The target was a DUF2513 domain-containing protein from Bacillota.

Target sequence: MRLNPDCVRDTLLYLEEQLAINCKDNTFEFITLSQVTECMLIKYKNKYTEEDIWYTIYNLRQVHFIEGKFNDTGNHKMILCNIENITWNGHQFLETIRPNTIWEAVKNKAKQIGGISISGLSIISSSVIQGLASNPDFIQSIVDKMK

Starting minibinder: SELREKLKELSEEKLKELRRILNIAIVIVRNSGKFSDEEKERYVSRWETAIKMAEEEIERKESQ

The two are predicted to dock like this:
Amino acid sequence: MRLNPDCVRDTLLYLEEQLAINCKDNTFEFITLSQVTECMLIKYKNKYTEEDIWYTIYNLRQVHFIEGKFNDTGNHKMILCNIENITWNGHQFLETIRPNTIWEAVKNKAKQIGGISISGLSIISSSVIQGLASNPDFIQSIVDKMK
Amino acid sequence: SELREKLKELSEEKLKELRRILNIAIVIVRNSGKFSDEEKERYVSRWETAIKMAEEEIERKESQ
């Protein structure tokens, strides 16, 4: 099973939107695995498989970019998967990959490396931004790419 | 002046994306161990100036 980077980004964006809605009611609610799976399949018109979404959620959990109530058994992963929050580190990661310009660069680097993990995407995104920071023409190069 | 002219060519959506990228860069550089305090101040000051220019241009487009 290979991680789908676009599914990672889209899942975090979906969770951010849904968790913000829950805060409006002054109630603390969670998002179930079934809810995120069904909504992602519908919203993205089956661009992602259930397995892509489940693998994404599992990996986001393992690096502690999301938190909530989780339970596995030895043979059955994610028997309980109630997502309550995106963590501070999860939000930091999402912010680095939210701009399309950065995300395209991150994906190109990830493809060159040939292997993709959440930690790998996080390292690549920070490296892309730090490399741009060292360029005295950084702002100009970004503006030129946006045309 | 050259940067300001190029910013006028960008859509409001792209100006907001530029602002987001520069704000992210500020956070990463301020928390990085790779740069001296002088380098951090120099980079951040430059980016804050560009953010301000982008915000001015966004405001111009929204007032129309």

All structures and binding outcomes here were computed, not measured.

## Candidate 1

The predicted effect of Leu10 to Trp was detrimental. In a binder loop, leucine had rested against target Val143 and Met146. Tryptophan, possibly too bulky there, gave no reliable model of the complex. The starting design remained the incumbent.

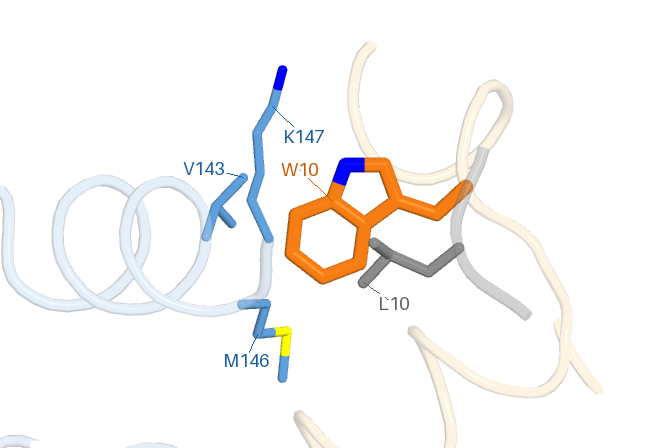
Leu10 to Trp near target Val143, Met146 and Lys147, with the old side chain gray, the new one orange and target residues blue. The close-ups each come from a single predicted structure, whose polar contacts are dashed; the text follows the consensus of the predictions, so the two can differ.

## Candidate 2

With Glu9 to Trp and Arg20 to His, predicted binding was enhanced. In the binder's first helix, Trp9 gave up a salt bridge to target Lys147 and found no lasting partner. In the second helix, Arg20 had sat against the similarly charged target Arg98, whereas His20 hydrogen-bonded to the side chain and backbone of target Glu95 and touched Pro99. Trading repulsion for hydrogen bonds plausibly helped, though neither substitution was tested alone. Both were kept.

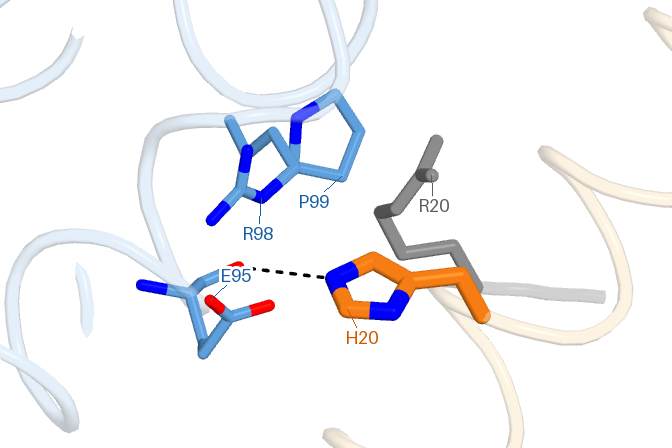
Arg20 to His near target Glu95, Arg98 and Pro99.

## Candidate 3

Versus the incumbent, Leu3 to Trp with Ile28 to Tyr was predicted to bind worse. Binder Leu3 had met target Ile139, and Ile28, in the second helix, had met target Ile129 and Gln130. With both enlarged, the binder could not be placed reliably. Either ring may have crowded the interface, and both were discarded.

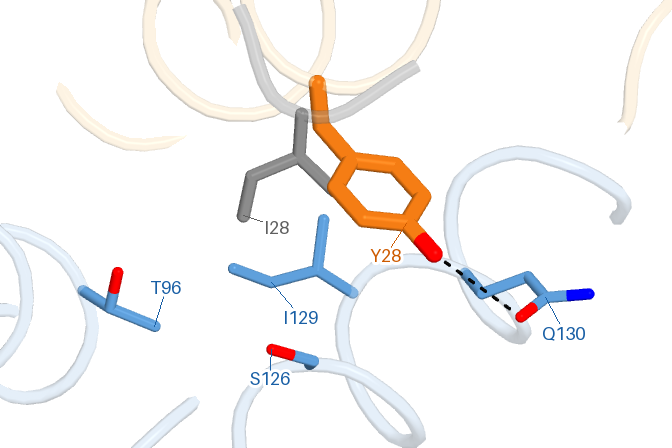
Ile28 to Tyr near target Ser126, Ile129 and Gln130.

## Candidate 4

The computed binding call for Trp47 to Ser was a gain. From the binder's third helix, tryptophan had covered target Ala133, Phe138 and Ile139, and serine only grazed the last two. However, binder Phe35 now reached target Ala133 and Ser134, and binder Tyr43 reached target Phe138. Removing the large ring probably let these neighbors settle against the target. Ser47 was carried forward.

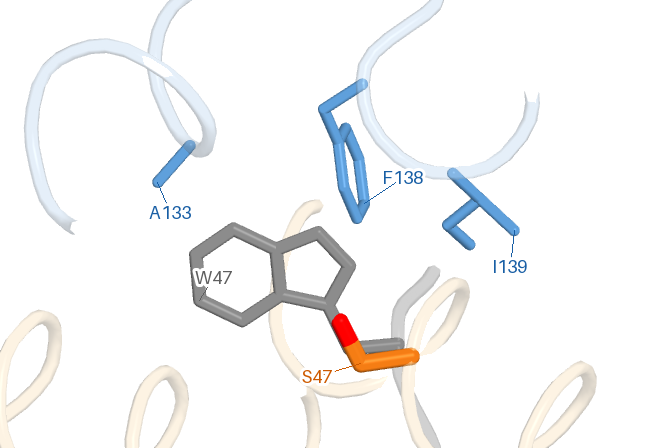
Trp47 to Ser near target Ala133, Phe138 and Ile139.

## Candidate 5

Glu17 to Val was predicted to make the binder less potent than the incumbent. This second-helix glutamate had lain against target Pro99 and Met146 while hydrogen-bonding to the backbone of Asn100 and Thr101 and to the Thr101 side chain. Valine, short and nonpolar, kept only Met146. Binder Ile21 also lost target Ile102, and a new hydrogen bond from binder Lys14 to the target Met146 backbone apparently could not compensate. Glu17 stayed.

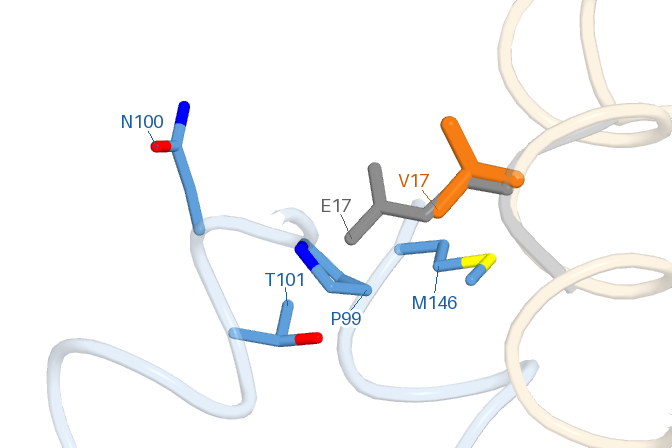
Glu17 to Val near target Pro99, Asn100, Thr101 and Met146.

## Candidate 6

The modelled effect of Lys6 to Gly was roughly neutral. The binder's first helix lost its salt bridge to target Asp144, and glycine only brushed target Val143. The bridge seemed to contribute little, as is common for charge pairs exposed to water. The incumbent was retained.

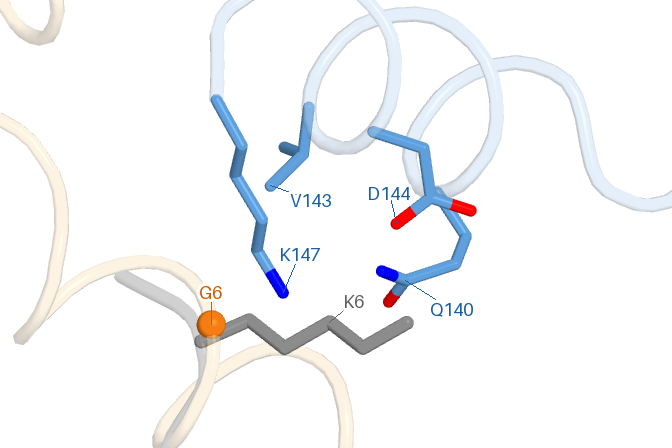
Lys6 to Gly near target Val143 and Asp144.

## Candidate 7

With Ile21 to Thr, predicted binding was diminished. Midway along the binder's second helix, isoleucine had bridged target Pro99, Ile102 and Ile142. Threonine reached only Ile102, and binder Leu10 lost target Val143. A smaller, polar side chain probably underfilled this hydrophobic patch, and it was rejected.

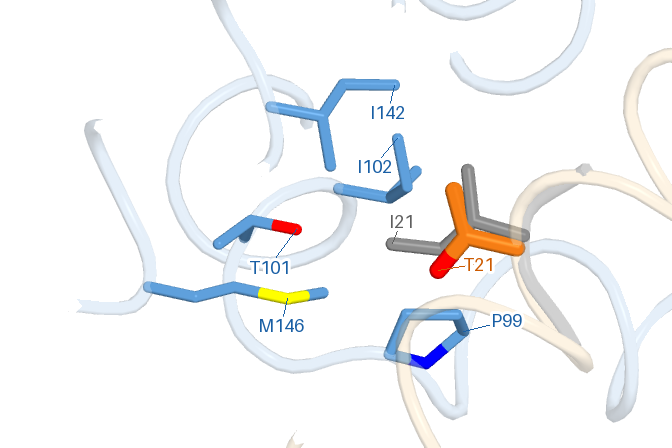
Ile21 to Thr near target Pro99, Ile102 and Ile142.

## Candidate 8

Against the incumbent, Glu17 to Thr was expected to bind worse. Like valine, threonine kept only target Met146, while binder Lys14 gained a hydrogen bond to that residue's backbone. The hydroxyl replaced none of glutamate's bonds to target Asn100 and Thr101, suggesting that the position needed reach as well as polarity. Glu17 was kept.

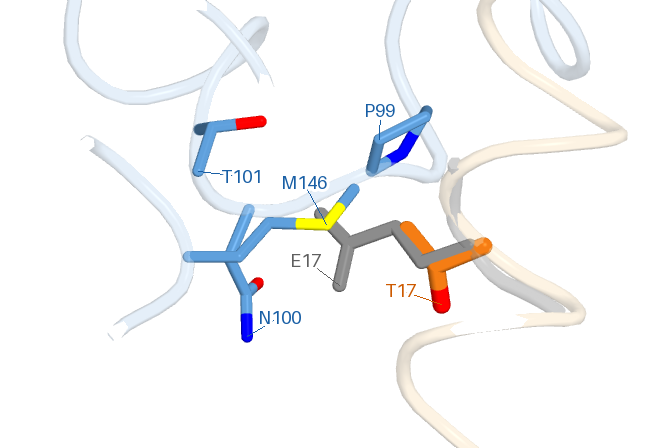
Glu17 to Thr near target Asn100, Thr101 and Met146.

## Candidate 9

The predicted binding call for Glu17 to Ile with Leu22 to Tyr was a large loss. No dependable complex emerged. Isoleucine could not supply glutamate's hydrogen bonds, and tyrosine may have been too large where binder Leu22 had lightly contacted target Phe138, Ile139 and Ile142. Their shares of the loss could not be separated, and both were dropped.

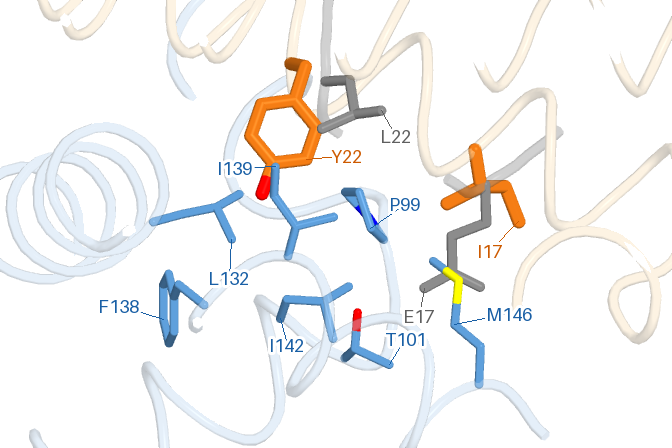
Glu17 to Ile and Leu22 to Tyr near target Pro99, Thr101, Phe138, Ile139, Ile142 and Met146.

## Candidate 10

His20 to Arg with Met53 to Leu was predicted to leave the binder less potent. Arginine gave up the hydrogen bonds to target Glu95 and returned a positive charge beside target Arg98. Binder position 53, in the third helix, made no persistent target contact with either side chain. Arg20 was therefore the likelier cause, although it was not isolated. Neither was adopted.

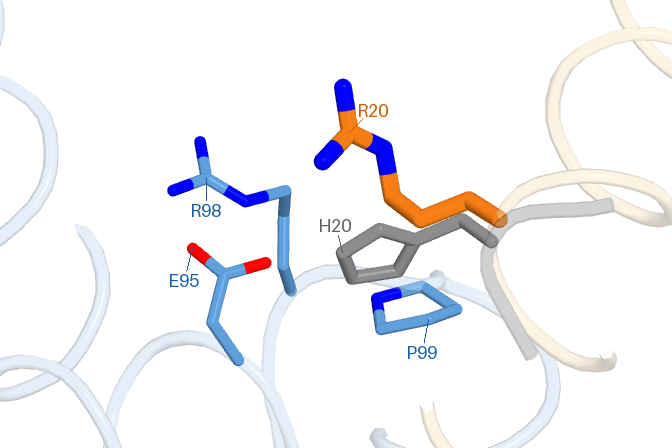
His20 to Arg near target Glu95, Arg98 and Pro99.

## Candidate 11

The computed effect of Glu17 to Val with Arg46 to Tyr was strongly detrimental, and the binding geometry became uncertain. In the binder's third helix, Arg46 had hydrogen-bonded to the backbone of target Pro136 and leaned on Phe138. Val17 alone had been less damaging, so losing this second polar anchor probably deepened the loss. The incumbent stood.

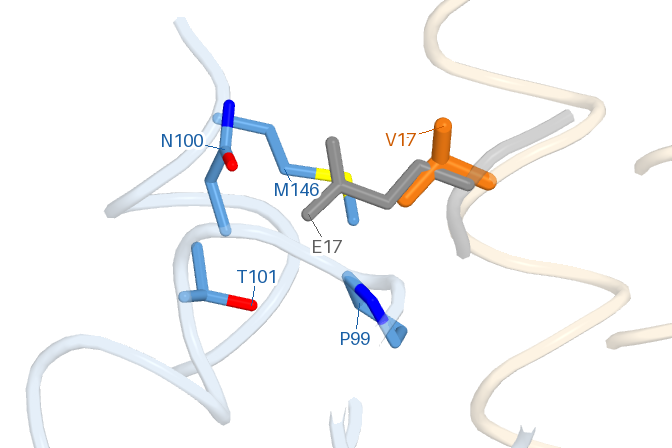
Glu17 to Val near target Pro99, Asn100, Thr101 and Met146.

## Candidate 12

With Lys14 to Trp and Ala50 to Met, modelled binding was reduced. These binder positions, in the second and third helices, kept their respective partners, target Met146 and Ile139. Binder Tyr43 gained target Ser134, but binder Leu10, Ile21 and Phe35 lost target Val143, Ile142 and Ala133, respectively. The added bulk may have disturbed the surrounding fit, and the pair was set aside.

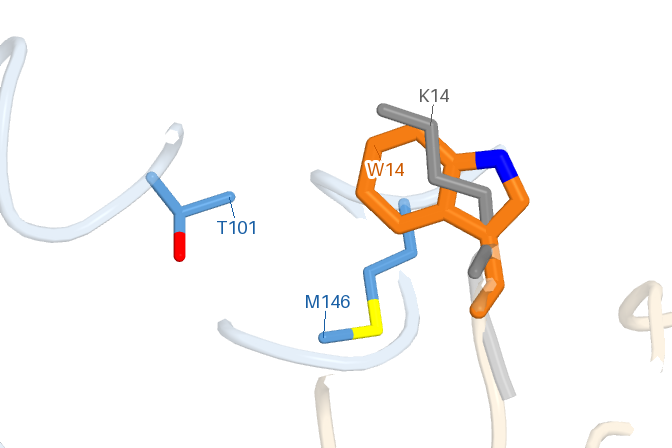
Lys14 to Trp near target Thr101 and Met146.

## Candidate 13

Versus the incumbent, Tyr43 to Ile was predicted to bind far better. Both side chains, on the binder's third helix, contacted target Ala133 and Phe138, and the only addition was between binder Leu22 and target Ile139. A compact hydrophobic residue may have allowed closer seating, but the contacts did not explain so large a gain. Ile43 joined the incumbent.

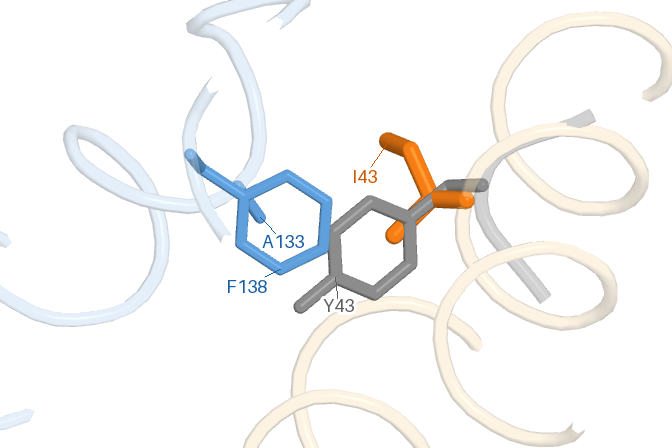
Tyr43 to Ile near target Ala133 and Phe138.

## Candidate 14

The computed binding call for Leu3 to Thr with Ile24 to His was a loss. Binder Thr3 only skimmed target Ile139 and Gln140. In the second helix, His24 kept isoleucine's contacts with target Glu95 and Thr96 and added hydrogen bonds to Thr96 and the Gln92 backbone. Meanwhile, binder Lys6 lost target Val143 and binder Leu22 lost target Ile139. The new bonds may not have repaid the cost of removing polar groups from water. Neither substitution was kept.

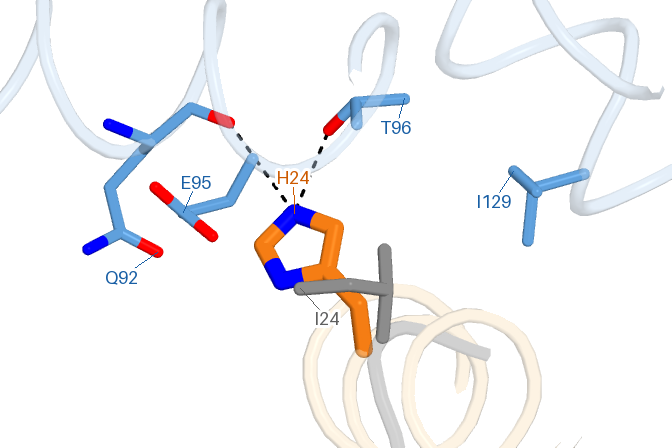
Ile24 to His near target Gln92, Glu95 and Thr96.

## Candidate 15

Leu3 to Glu was predicted to leave the binder about equally potent. Glutamate made only faint contact with target Ile139. Binder Lys6 lost target Val143 and Asp144, and binder Leu22 lost target Ile139. This tolerance suggested that the first helix's contacts here were dispensable, and hinted that His24 had been the previous candidate's liability. Leu3 remained.

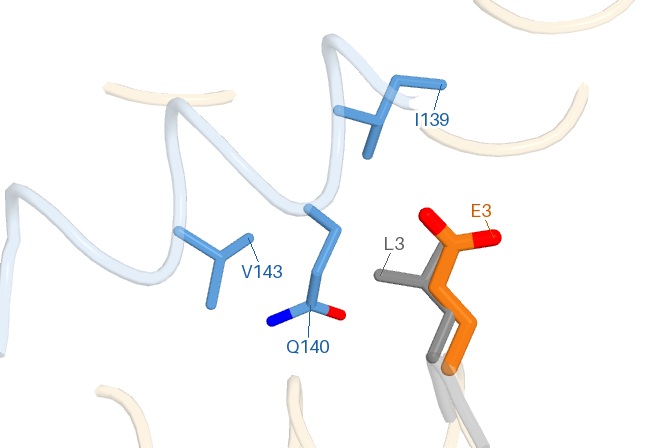
Leu3 to Glu near target Ile139, Gln140 and Val143.

## Candidate 16

The predicted effect of Ile24 to Leu with Ile28 to His was favorable. Binder Leu24 kept target Glu95 and Thr96 and also reached Pro99 and Ile129. Binder His28 kept target Ile129 and exchanged Gln130 for a hydrogen bond to Ser126. Broader hydrophobic coverage and a matched polar partner could each have helped, and both were carried forward.

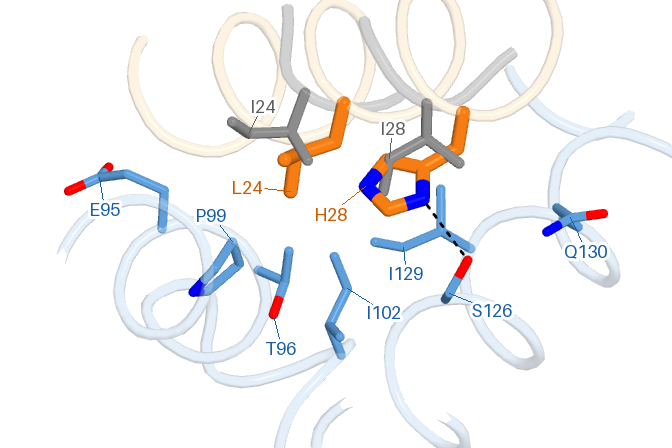
Ile24 to Leu and Ile28 to His near target Glu95, Thr96, Pro99, Ser126, Ile129 and Gln130.

## Candidate 17

With Leu18 to Phe, predicted binding was essentially preserved. From the binder's second helix, phenylalanine kept target Ile142, Val143 and Met146 and added Ile139, while binder Leu3 and Leu10 gained target Val143. However, binder Lys14, Leu22 and Arg46 lost target Met146, Ile139 and the Pro136 hydrogen bond, respectively. Gains and losses appeared to cancel, and Leu18 stayed.

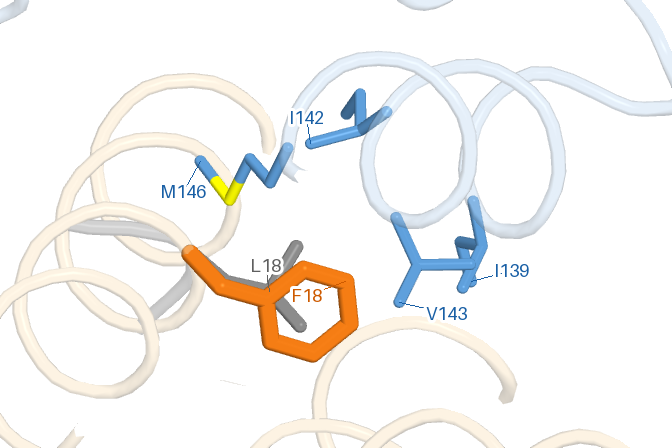
Leu18 to Phe near target Ile139, Ile142, Val143 and Met146.

## Final design

Candidate 16 was the overall best, carrying Trp9, His20, Leu24, His28, Ile43 and Ser47. It was predicted to bind far better than the starting design, with a confidently modelled interface.

Final sequence: SELREKLKWLSEEKLKELRHILNLAIVHVRNSGKFSDEEKERIVSRSETAIKMAEEEIERKESQ

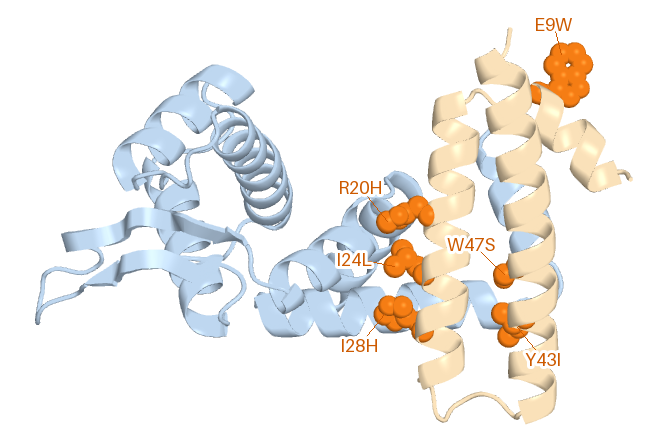
The final complex, with the target pale blue, the binder pale orange and side chains that differ from the start as orange spheres.

The predictions favored a hydrophobic face on the binder's second helix: Leu18 or Phe18 against target Ile142, Val143 and Met146, Ile21 against target Pro99, Ile102 and Ile142, and Leu24 reaching target Ile129. Around target Ala133 and Phe138, they favored compact binder residues, Ile43 and Ser47, over large aromatics.

Among polar contacts, they most clearly favored binder Glu17, long enough to reach the target backbone at Asn100. Support for binder His20 at target Glu95, His28 at target Ser126 and Arg46 at target Pro136 came only from paired substitutions. Binder Leu3 and Lys6 mattered little.

The predictions argued against short or nonpolar residues at binder position 17, threonine at 21, tryptophan at 10 and, probably, a positive charge facing target Arg98. Added bulk generally fared poorly when it reached no new target surface.